The target is the cell division protein FtsZ, or possibly one domain of it; FtsZ is the tubulin-like protein that forms the ring where a bacterium divides. The site combines helix residues (Arg51, Leu54, Asn55, Glu67, Asn89, Glu92, Glu95, Met96, Lys99), strand residues (Lys43, Asn61, Lys62, Leu63, Gln64) and loop residues (Ser57, Asn58, Ile59, Pro60, Phe100). It therefore offers acidic patches, lysines and a few oily spots close together.

Target sequence: MENLKVTEIVEKNGIKIVVIGVGGGGSNMVEHLLESDIADKVKLVSINTDRQALNNSNIPNKLQIGEKITGGKGAGMKPEVGKAAAMENYNEIKEMLSKF

The binder is a nanobody, numbered sequentially along the chain shown. Positions 54 to 59 below lie in its CDR2 loop, and positions 99 to 113 in its CDR3 loop.

Starting nanobody: QVQLQESGGGLVQAGGSLRLSCAASGGTISDYSMGWFRQAPGKEREFVAASSGSGGTTYYADSVRGRFTISRDNAKNTVYLEMNSLKPEDTAVYYCAANRGRYWITQESELWDFWGQGTQVTVSS

Folding the sequences together gives this model.
């Protein structure tokens, strides 16, 4: 007989956890999770405007946003540029999340 | 639905070069992220390389970086994997894959939508 408390929580909830790093700082935090024991239990994602940062990342799921707004470069620490980049690729973000 | 057909596999000596082709039909490759995976006997399918549809941004597994090049020819609706400095450990069936997310690259094979049937590459020592 399985441990009812643990088995019920896992089966009942069916929770899938996706950890998303946005931009350079967020992606650096997700990079730390790659080395941890939980890397096998969660989906790890990096979303960035900076194409080169994405290419250099070891994070297994990568989404480039804001190609038109930034030309594949960083948003320059400007919140309005980051928001516009997310809106440019709103549908792609939704589609990616729906596949997990 | 896009359909993918690999070709160009074969037997090559270590240190040699080979170019794989993946011809797409039923869809336009610029609408997709395109990738190459490989599977050696007794091993899981592993990521090799990918090209986003947004502008040809490319990603490579560390084991092939600097030796393999993924490229696209939109006029022929074909994706290539140019393999140089081949090693016996590159021996595998190579699969072409496509994903609807043209900006999204994943190294996780189960998240790719469409697959070719594979082409064998054998590197002799």
């Amino acid at each position: 007989m399985e441990n009812l408390k643990v088995t019920e929580i896992v089966e009942k909830n069916g929770i899938k956890i996706v950890v998303i790093g946005v931009g350079g700082g967020g992606s650096n935090m997700v990079e730390h999770l790659l080395e941890s024991d939980i890397a096998d239990k969660v989906k790890l994602v990096s979303i960035n405007t900076d194409r080169q940062a994405l290419n250099n990342s070891n994070i297994p799921n990568k989404l480039q946003i804001g190609e038109k707004i930034t030309g594949g470069k960083g948003a320059g620490m400007k919140p309005e540029v980051g928001k516009a980049a997310a809106m440019e690729n709103y549908n792609e973000i939704k589609e990616m999340l729906s596949k997990f | 639905q896009v359909q993918l057909q690999e070709s160009g596999g074969g037997l090559v000596q270590a240190g040699g070069s080979l170019r794989l082709s993946c011809a797409a039909s039923g869809g336009t490759i610029s609408d997709y992220s395109m990738g190459w995976f490989r599977q050696a006997p007794g091993k899981e399918r592993e990521f090799v390389a990918a090209s986003s549809g947004s502008g040809g941004t490319t990603y490579y597994a560390d084991s092939v970086r600097g030796r393999f090049t993924i490229s696209r020819d939109n006029a022929k609706n074909t994706v290539y994997l140019e393999m140089n400095s081949l090693k016996p450990e590159d021996t595998a069936v190579y699969y072409c894959a496509a994903n609807r997310g043209r900006y999204w690259i994943t190294q996780e094979s189960e998240l790719w939508d469409f697959w070719g049937q594979g082409t064998q590459v054998t590197v002799s020592s």

Everything here is computed: a structure prediction model supplies both the contacts and the interface score behind each outcome, and no assay has tested any of it. Each variant is compared with the parent sequence, meaning the best design so far.

Could tryptophan in place of Thr57, glutamate in place of Tyr103 and glutamine in place of Glu110 together give the binder a tighter hold on the target? In the parent sequence, Thr57 hydrogen-bonds to and packs against the target's Arg51. Tyr103 pairs backbone to backbone with the target's Gln64 and lies against its Glu67 and Glu92, while Glu110 forms a salt bridge with its Lys43.

No, the predicted hold stays similar, and the parent sequence stands. Trp57 spreads over the target's Arg51, Leu54, Lys62 and Gln64, but Glu103 sits near the like-charged Glu92 and Gln110 loses the salt bridge. Gains and losses may simply offset each other.

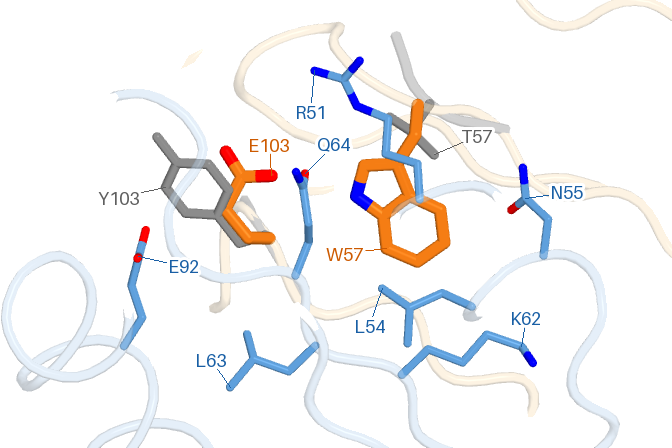
Close-up of tryptophan at 57 and glutamate at 103, with the old side chains gray, the new ones orange and the target's Arg51, Leu54, Asn55, Lys62, Leu63, Gln64 and Glu92 blue. Dashes in these pictures mark polar contacts in a single prediction; only those that persist from model to model count as bonds in the text.

What is the expected effect on binding of asparagine in place of Tyr59? The tyrosine packs against the target's Leu54, Asn55 and Lys62.

No effect is expected, so Tyr59 stays. Asn59 hydrogen-bonds to the backbone of the target's Ile59 and still touches its Lys62. A polar contact probably makes up for the lost aromatic surface.

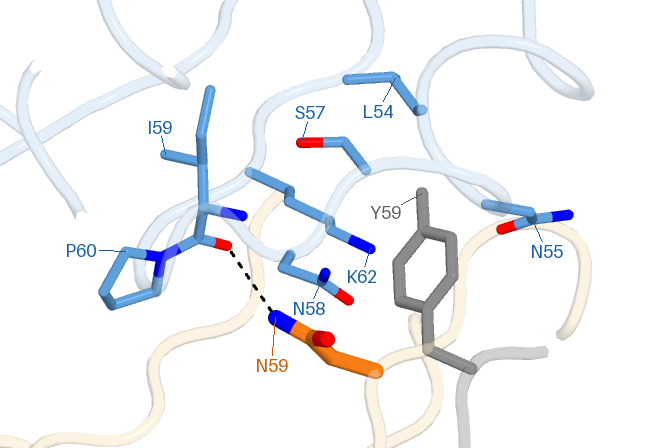
Close-up of asparagine in place of Tyr59, with the target's Leu54, Asn55, Ser57, Asn58, Ile59, Pro60 and Lys62.

How should the variant with lysine in place of Thr57, phenylalanine in place of Tyr59 and tyrosine in place of Leu111 be ranked against the parent sequence? Thr57 and Tyr59 have the contacts already described; Leu111 packs against the target's Phe100.

Below it, by prediction, and none of the swaps is kept. Yet Lys57 gains a salt bridge with the target's Glu67, Phe59 keeps the tyrosine's packing, and Tyr111 reaches the target's Lys43, Lys99 and Phe100. These contacts don't explain the decline, and the swaps can't be judged separately.

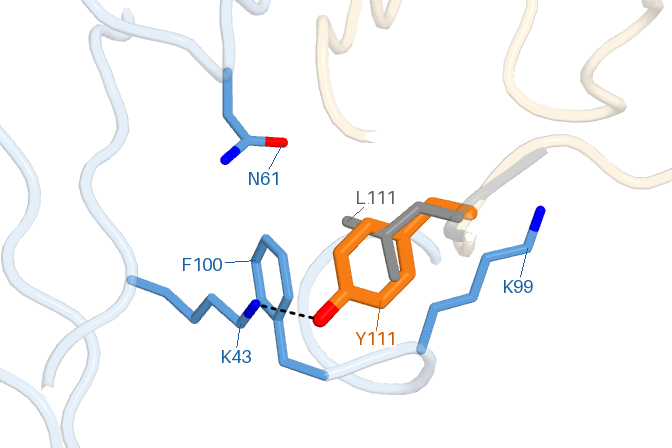
Close-up of tyrosine in place of Leu111, with the target's Lys43, Asn61, Lys99 and Phe100.

What's the verdict on glutamine in place of Trp104, glutamine in place of Glu108 and tryptophan in place of Glu110? Trp104 packs against the target's Met96 and Lys99. Glu108 and Glu110 both form salt bridges with its Lys43, and Glu108 also hydrogen-bonds to its Asn61.

Unfavourable, with far weaker predicted binding; the parent sequence is unchanged. The model can't place this variant on the target with any confidence, so it has no new contacts to read. Removing two negative charges that face Lys43 is a likely contributor, but the three swaps can't be separated.

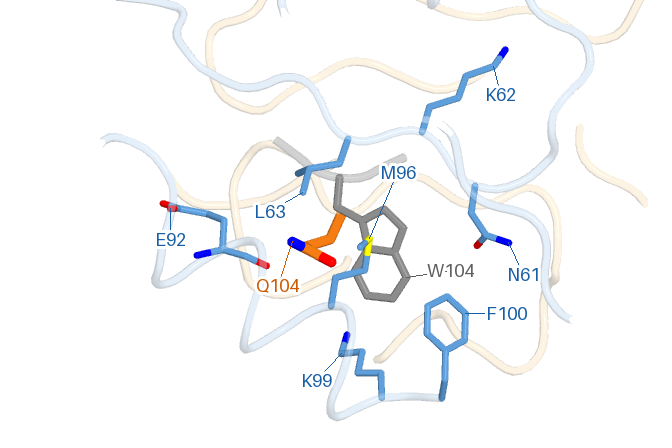
Close-up of glutamine in place of Trp104, laid onto the earlier design's pose, with the target's Asn61, Lys62, Leu63, Glu92, Met96, Lys99 and Phe100.

If serine alone were adopted in place of Trp104, would it be worth keeping for binding purposes? The tryptophan still covers the target's Met96 and Lys99.

No, binding is predicted to decline with it, and Trp104 stays. Ser104 touches the target's Leu63 and Met96 but loses Lys99. The likely reason is size: serine is too small to replace the broad aromatic surface.

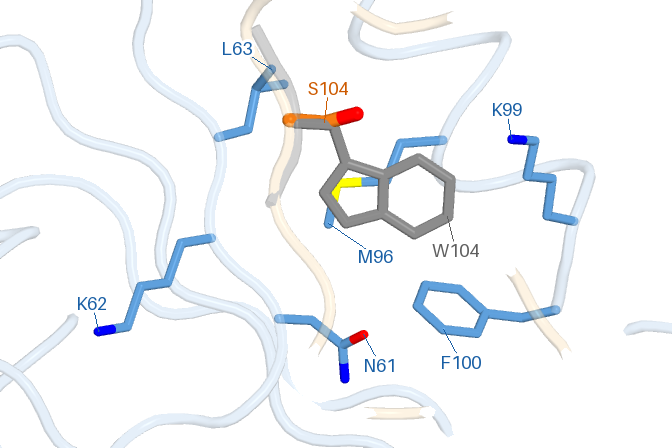
Close-up of serine in place of Trp104, with the target's Asn61, Lys62, Leu63, Met96, Lys99 and Phe100.

Could glycine in place of Arg100 give the binder a tighter hold? This arginine makes only slight contact with the target's Glu95 and Lys99.

No, a looser hold is predicted, and Arg100 stays. Gly100 keeps a faint touch on Lys99 alone. Losing a positive charge near acidic Glu95 may matter, though such thin contacts explain little.

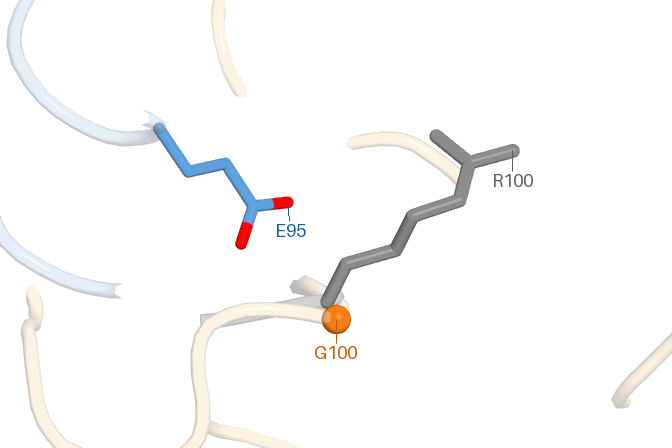
Close-up of glycine in place of Arg100, with the target's Glu95.

What is the expected effect on binding of phenylalanine in place of Leu111, which packs against the target's Phe100?

It is expected to enhance binding, so Phe111 joins the parent sequence. The new ring packs against the target's Lys43 and Lys99 as well as Phe100. Its larger aromatic surface is the probable reason. CDR2 also shifts: Tyr59 gives up Leu54 and Asn55 and hydrogen-bonds to the target's Asn58.

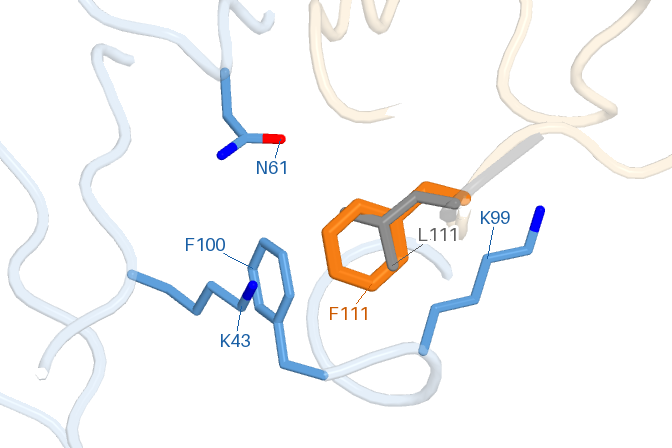
Close-up of phenylalanine in place of Leu111, with the target's Lys43, Asn61, Lys99 and Phe100.

How should the variant with leucine in place of Trp104 be ranked against this new parent sequence? Here Trp104 hydrogen-bonds to the target's Asn61 and packs against its Met96, Lys99 and Phe100.

Below it, by prediction, so the tryptophan remains. Leu104 packs against the target's Leu63 and Met96 only. Leucine is oily enough, but it has neither the ring nor a polar group to hydrogen-bond with Asn61, which probably accounts for the drop.

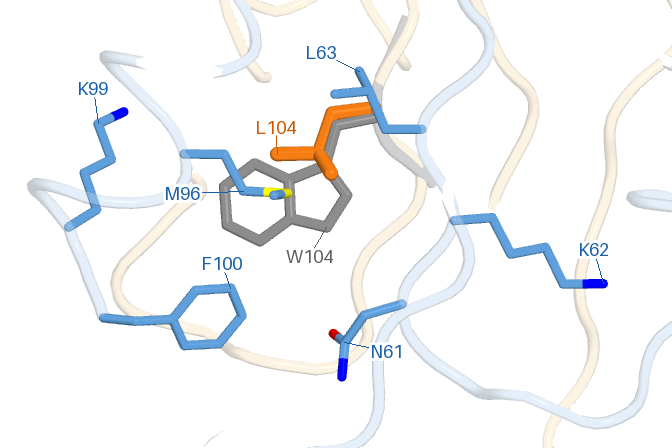
Close-up of leucine in place of Trp104, with the target's Asn61, Lys62, Leu63, Met96, Lys99 and Phe100.

What's the verdict on valine in place of Thr57, phenylalanine in place of Tyr59 and leucine in place of Gly101? In this parent, Thr57 hydrogen-bonds to the target's Gln64, Tyr59 hydrogen-bonds to its Asn58 and packs against Asn58 and Lys62, and Gly101 has no steady contact.

Favourable: predicted binding improves, and all three swaps are carried forward. Val57 packs against the target's Arg51 and Leu54, and Leu101 against its Glu92, Glu95 and Met96, while Phe59 keeps the packing without the hydrogen bond. Added nonpolar contact is a plausible cause, but no single swap can take the credit.

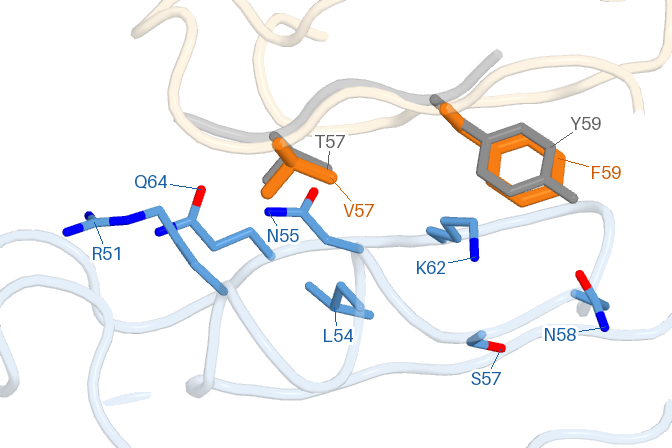
Close-up of phenylalanine in place of Tyr59 and valine in place of Thr57, with the target's Arg51, Leu54, Asn55, Ser57, Asn58, Lys62 and Gln64.

If tyrosine in place of Phe59, tyrosine in place of Arg102 and glycine in place of Tyr103 were adopted, would they be worth keeping for binding purposes? Phe59 packs against the target's Asn58 and Lys62, Arg102 has no steady contact, and Tyr103 pairs with Gln64 through its backbone while its ring packs against Gln64 and Glu67.

No, binding is predicted to decline with them, and the parent sequence stands. Tyr59 regains its hydrogen bond to Asn58, Tyr102 only brushes Glu67, and Gly103 keeps just the backbone pairing. The missing side chain at 103 may contribute, but the swaps come together.

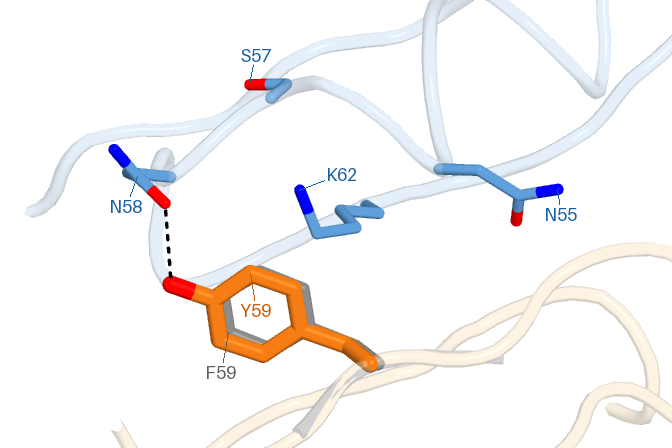
Close-up of tyrosine in place of Phe59, with the target's Asn55, Ser57, Asn58 and Lys62.

Could tyrosine in place of Trp104 give a tighter hold on the target? The tryptophan has its hydrogen bond to Asn61 and its packing against Met96, Lys99 and Phe100.

No, the predicted hold stays similar, and Trp104 is retained. Tyr104 packs against a different set of target residues: Asn61, Lys62, Leu63 and Met96. Another aromatic ring can apparently do much of the tryptophan's work.

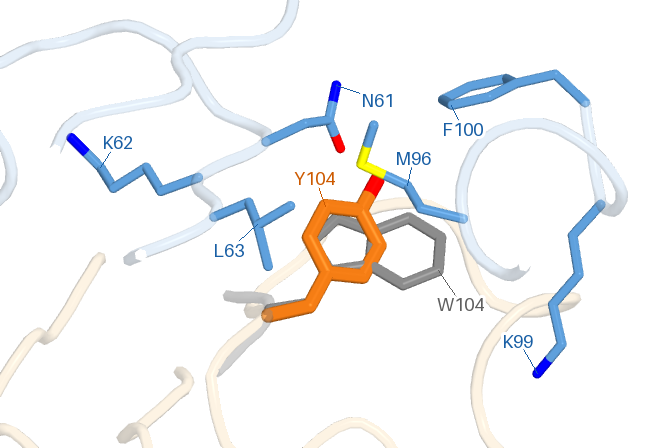
Close-up of tyrosine in place of Trp104, with the target's Asn61, Lys62, Leu63, Met96, Lys99 and Phe100.

What is the expected effect on binding of serine in place of Tyr103, whose backbone pairs with the target's Gln64 and whose ring packs against Gln64 and Glu67?

It is expected to enhance binding, and Ser103 enters the parent sequence. The backbone pairing survives, and both the serine's side chain and its backbone now hydrogen-bond to the target's Glu92. A small polar residue probably suits this acidic spot better than a bulky ring.

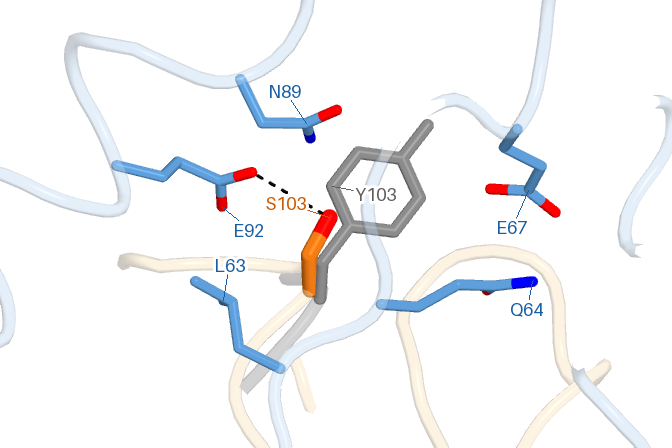
Close-up of serine in place of Tyr103, with the target's Leu63, Gln64, Glu67, Asn89 and Glu92.

How should the variant with glutamine in place of Phe59, glutamate in place of Ile105 and tryptophan in place of Phe111 be ranked against the parent sequence? Phe59 now packs against the target's Asn58, Ile59, Pro60 and Lys62. Ile105 pairs backbone to backbone with its Lys62, and Phe111 covers its Lys43, Lys99 and Phe100.

Far below it, by prediction, so nothing changes. Gln59 keeps only Lys62 and Trp111 only Lys99, while Glu105 retains its backbone pairing. Lost packing at 59 and 111 is the likeliest cause, with the shares unknown.

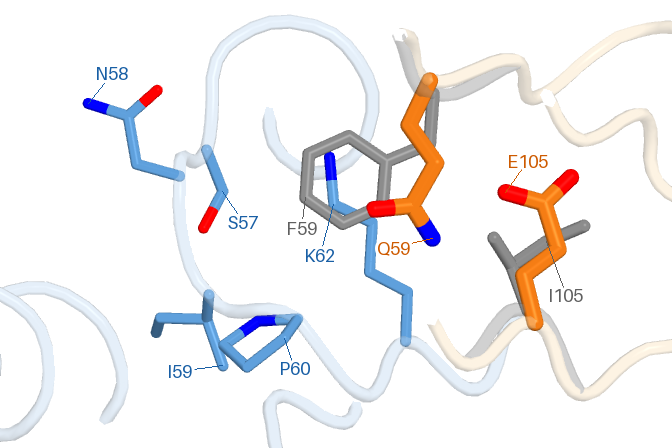
Close-up of glutamine in place of Phe59 and glutamate in place of Ile105, with the target's Ser57, Asn58, Ile59, Pro60 and Lys62.

What's the verdict on glutamine in place of Leu101, asparagine in place of Arg102 and tyrosine in place of Ser103? Leu101 packs against the target's Glu92, Glu95 and Met96. Arg102 now has a salt bridge with its Glu67 and a backbone hydrogen bond to its Glu92, and Ser103 has the contacts just described.

Unfavourable, with weaker predicted binding; all three parent residues stay. Gln101 packs against Glu95 and hydrogen-bonds to the backbone of Met96, Tyr103 hydrogen-bonds to Glu67, and Asn102 has no steady contact. Losing the arginine's charge among acidic residues probably hurts, though the swaps aren't separated.

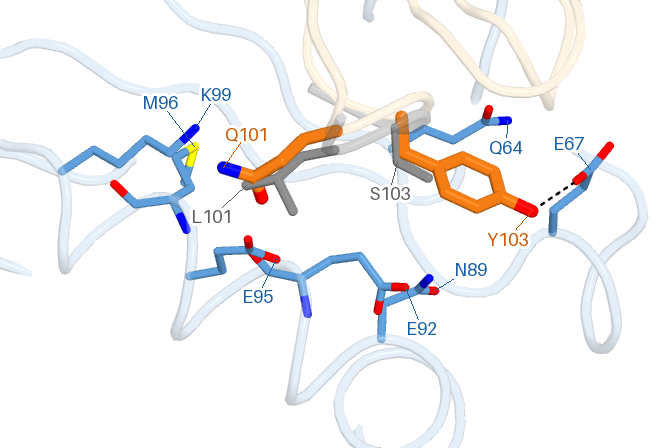
Close-up of tyrosine in place of Ser103 and glutamine in place of Leu101, with the target's Gln64, Glu67, Asn89, Glu92, Glu95, Met96 and Lys99.

If proline in place of Arg100, asparagine in place of Arg102 and valine in place of Phe111 were adopted, would they be worth keeping for binding purposes? Arg100 lightly touches the target's Glu95; Arg102 and Phe111 have the contacts already given.

No, binding is predicted to decline with them, and the parent sequence stands. Pro100 only grazes Lys99, Asn102 again finds no steady partner, and Val111 keeps Lys99 alone. Less positive charge and less aromatic surface both fit the result, in unknown proportion.

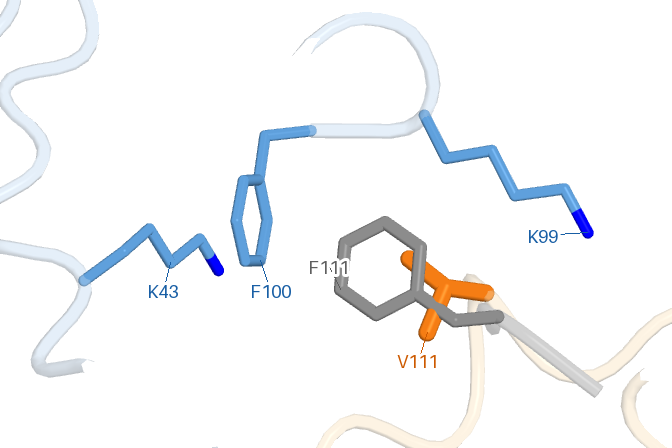
Close-up of valine in place of Phe111, with the target's Lys43, Lys99 and Phe100.

Could tyrosine in place of Thr106, which hydrogen-bonds to the target's Asn61, tighten the hold?

No, a much looser hold is predicted, and Thr106 stays. Tyr106 makes only faint contact with Pro60 and Asn61. Nearby, Trp104 loses its hydrogen bond to Asn61 and its packing on Lys99, and Gln107 loses its backbone pairing with Pro60. The tyrosine is probably too bulky here.

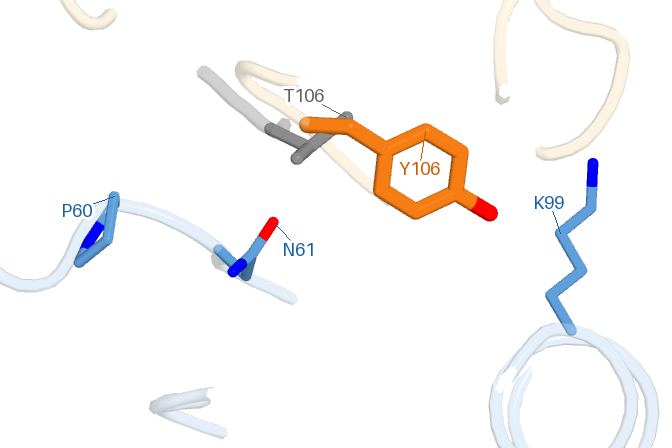
Close-up of tyrosine in place of Thr106, with the target's Pro60, Asn61 and Lys99.

What is the expected effect on binding of histidine in place of Leu101, which packs against the target's Glu92, Glu95 and Met96?

It is expected to diminish binding, so the leucine stays. His101 gains a hydrogen bond to Glu95 but loses Met96, and Ser103 loses its side-chain hydrogen bond to Glu92. Oily contact with Met96 probably counts for more than the new polar one.

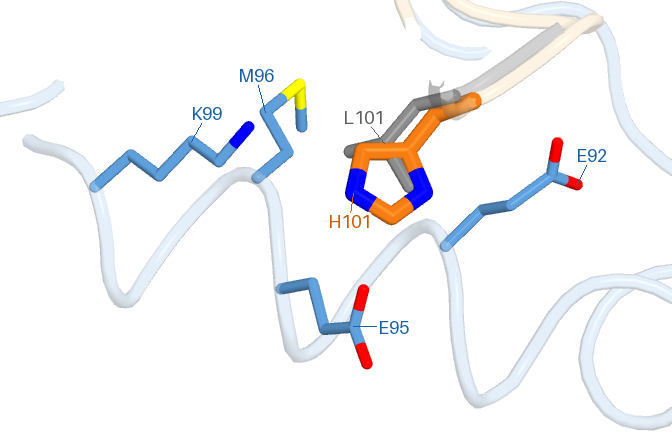
Close-up of histidine in place of Leu101, with the target's Glu92, Glu95, Met96 and Lys99.

How should the variant with aspartate in place of Phe59 be ranked against the parent sequence? The phenylalanine packs against the target's Asn58, Ile59, Pro60 and Lys62.

Level with it, by prediction, so Phe59 stays. Asp59 exchanges that packing for a salt bridge with Lys62, and the opposite charges probably offset the lost surface.

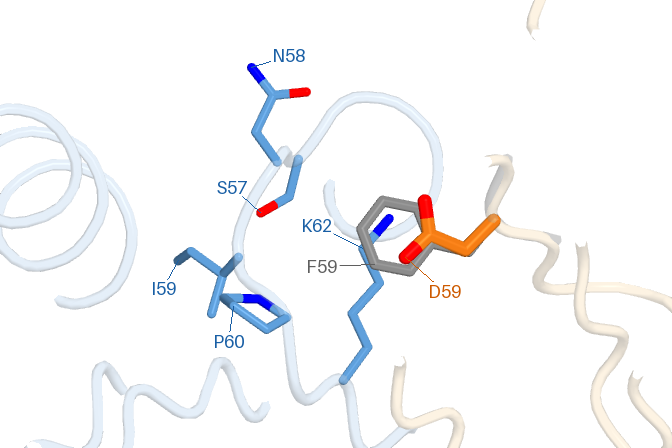
Close-up of aspartate in place of Phe59, with the target's Ser57, Asn58, Ile59, Pro60 and Lys62.

The best design is therefore the parent sequence as it now stands, with Val57, Phe59, Leu101, Ser103 and Phe111. It is predicted to bind far better than the starting nanobody, through an interface the model places with confidence.

Final nanobody: QVQLQESGGGLVQAGGSLRLSCAASGGTISDYSMGWFRQAPGKEREFVAASSGSGGVTFYADSVRGRFTISRDNAKNTVYLEMNSLKPEDTAVYYCAANRLRSWITQESEFWDFWGQGTQVTVSS

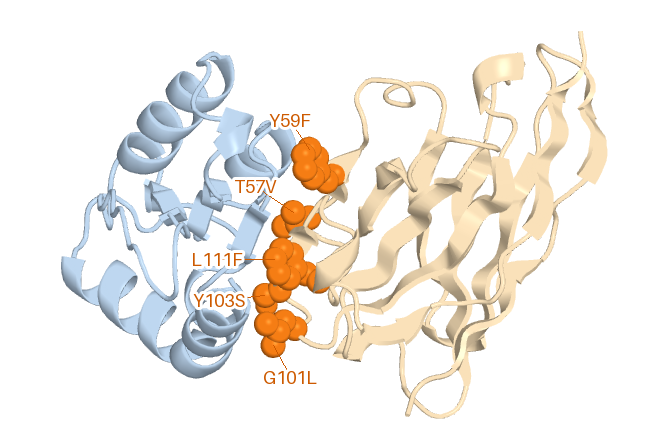
The whole final complex, with the target pale blue, the binder pale orange and the side chains that differ from the start shown as orange spheres.

What does this target want from a binder? The predictions favor a CDR3 that carries most of the interface. Position 104 needs an aromatic ring over Met96 and its neighbors: tryptophan and tyrosine rank level, while serine and leucine fall short. Position 111 favors phenylalanine against Lys43, Lys99 and Phe100; tyrosine, tryptophan and valine appear only in weaker combinations. Position 103 favors a small polar serine near Glu92, and position 106 a compact threonine, with bulky tyrosine there best avoided.

At position 101, leucine is favored over histidine, and glutamine appears only in a weaker combination. Arginine looks useful at 100, and probably at 102, where the target is acidic. Glutamates at 108 and 110 suit Lys43, though their value is never tested alone. CDR2 is more forgiving: position 59 accepts tyrosine, asparagine, phenylalanine or aspartate with little predicted change where tested singly, and valine at 57 is supported only as part of a group. Above all, the predictions warn against giving up broad packing or well-matched charge for a lone new polar contact.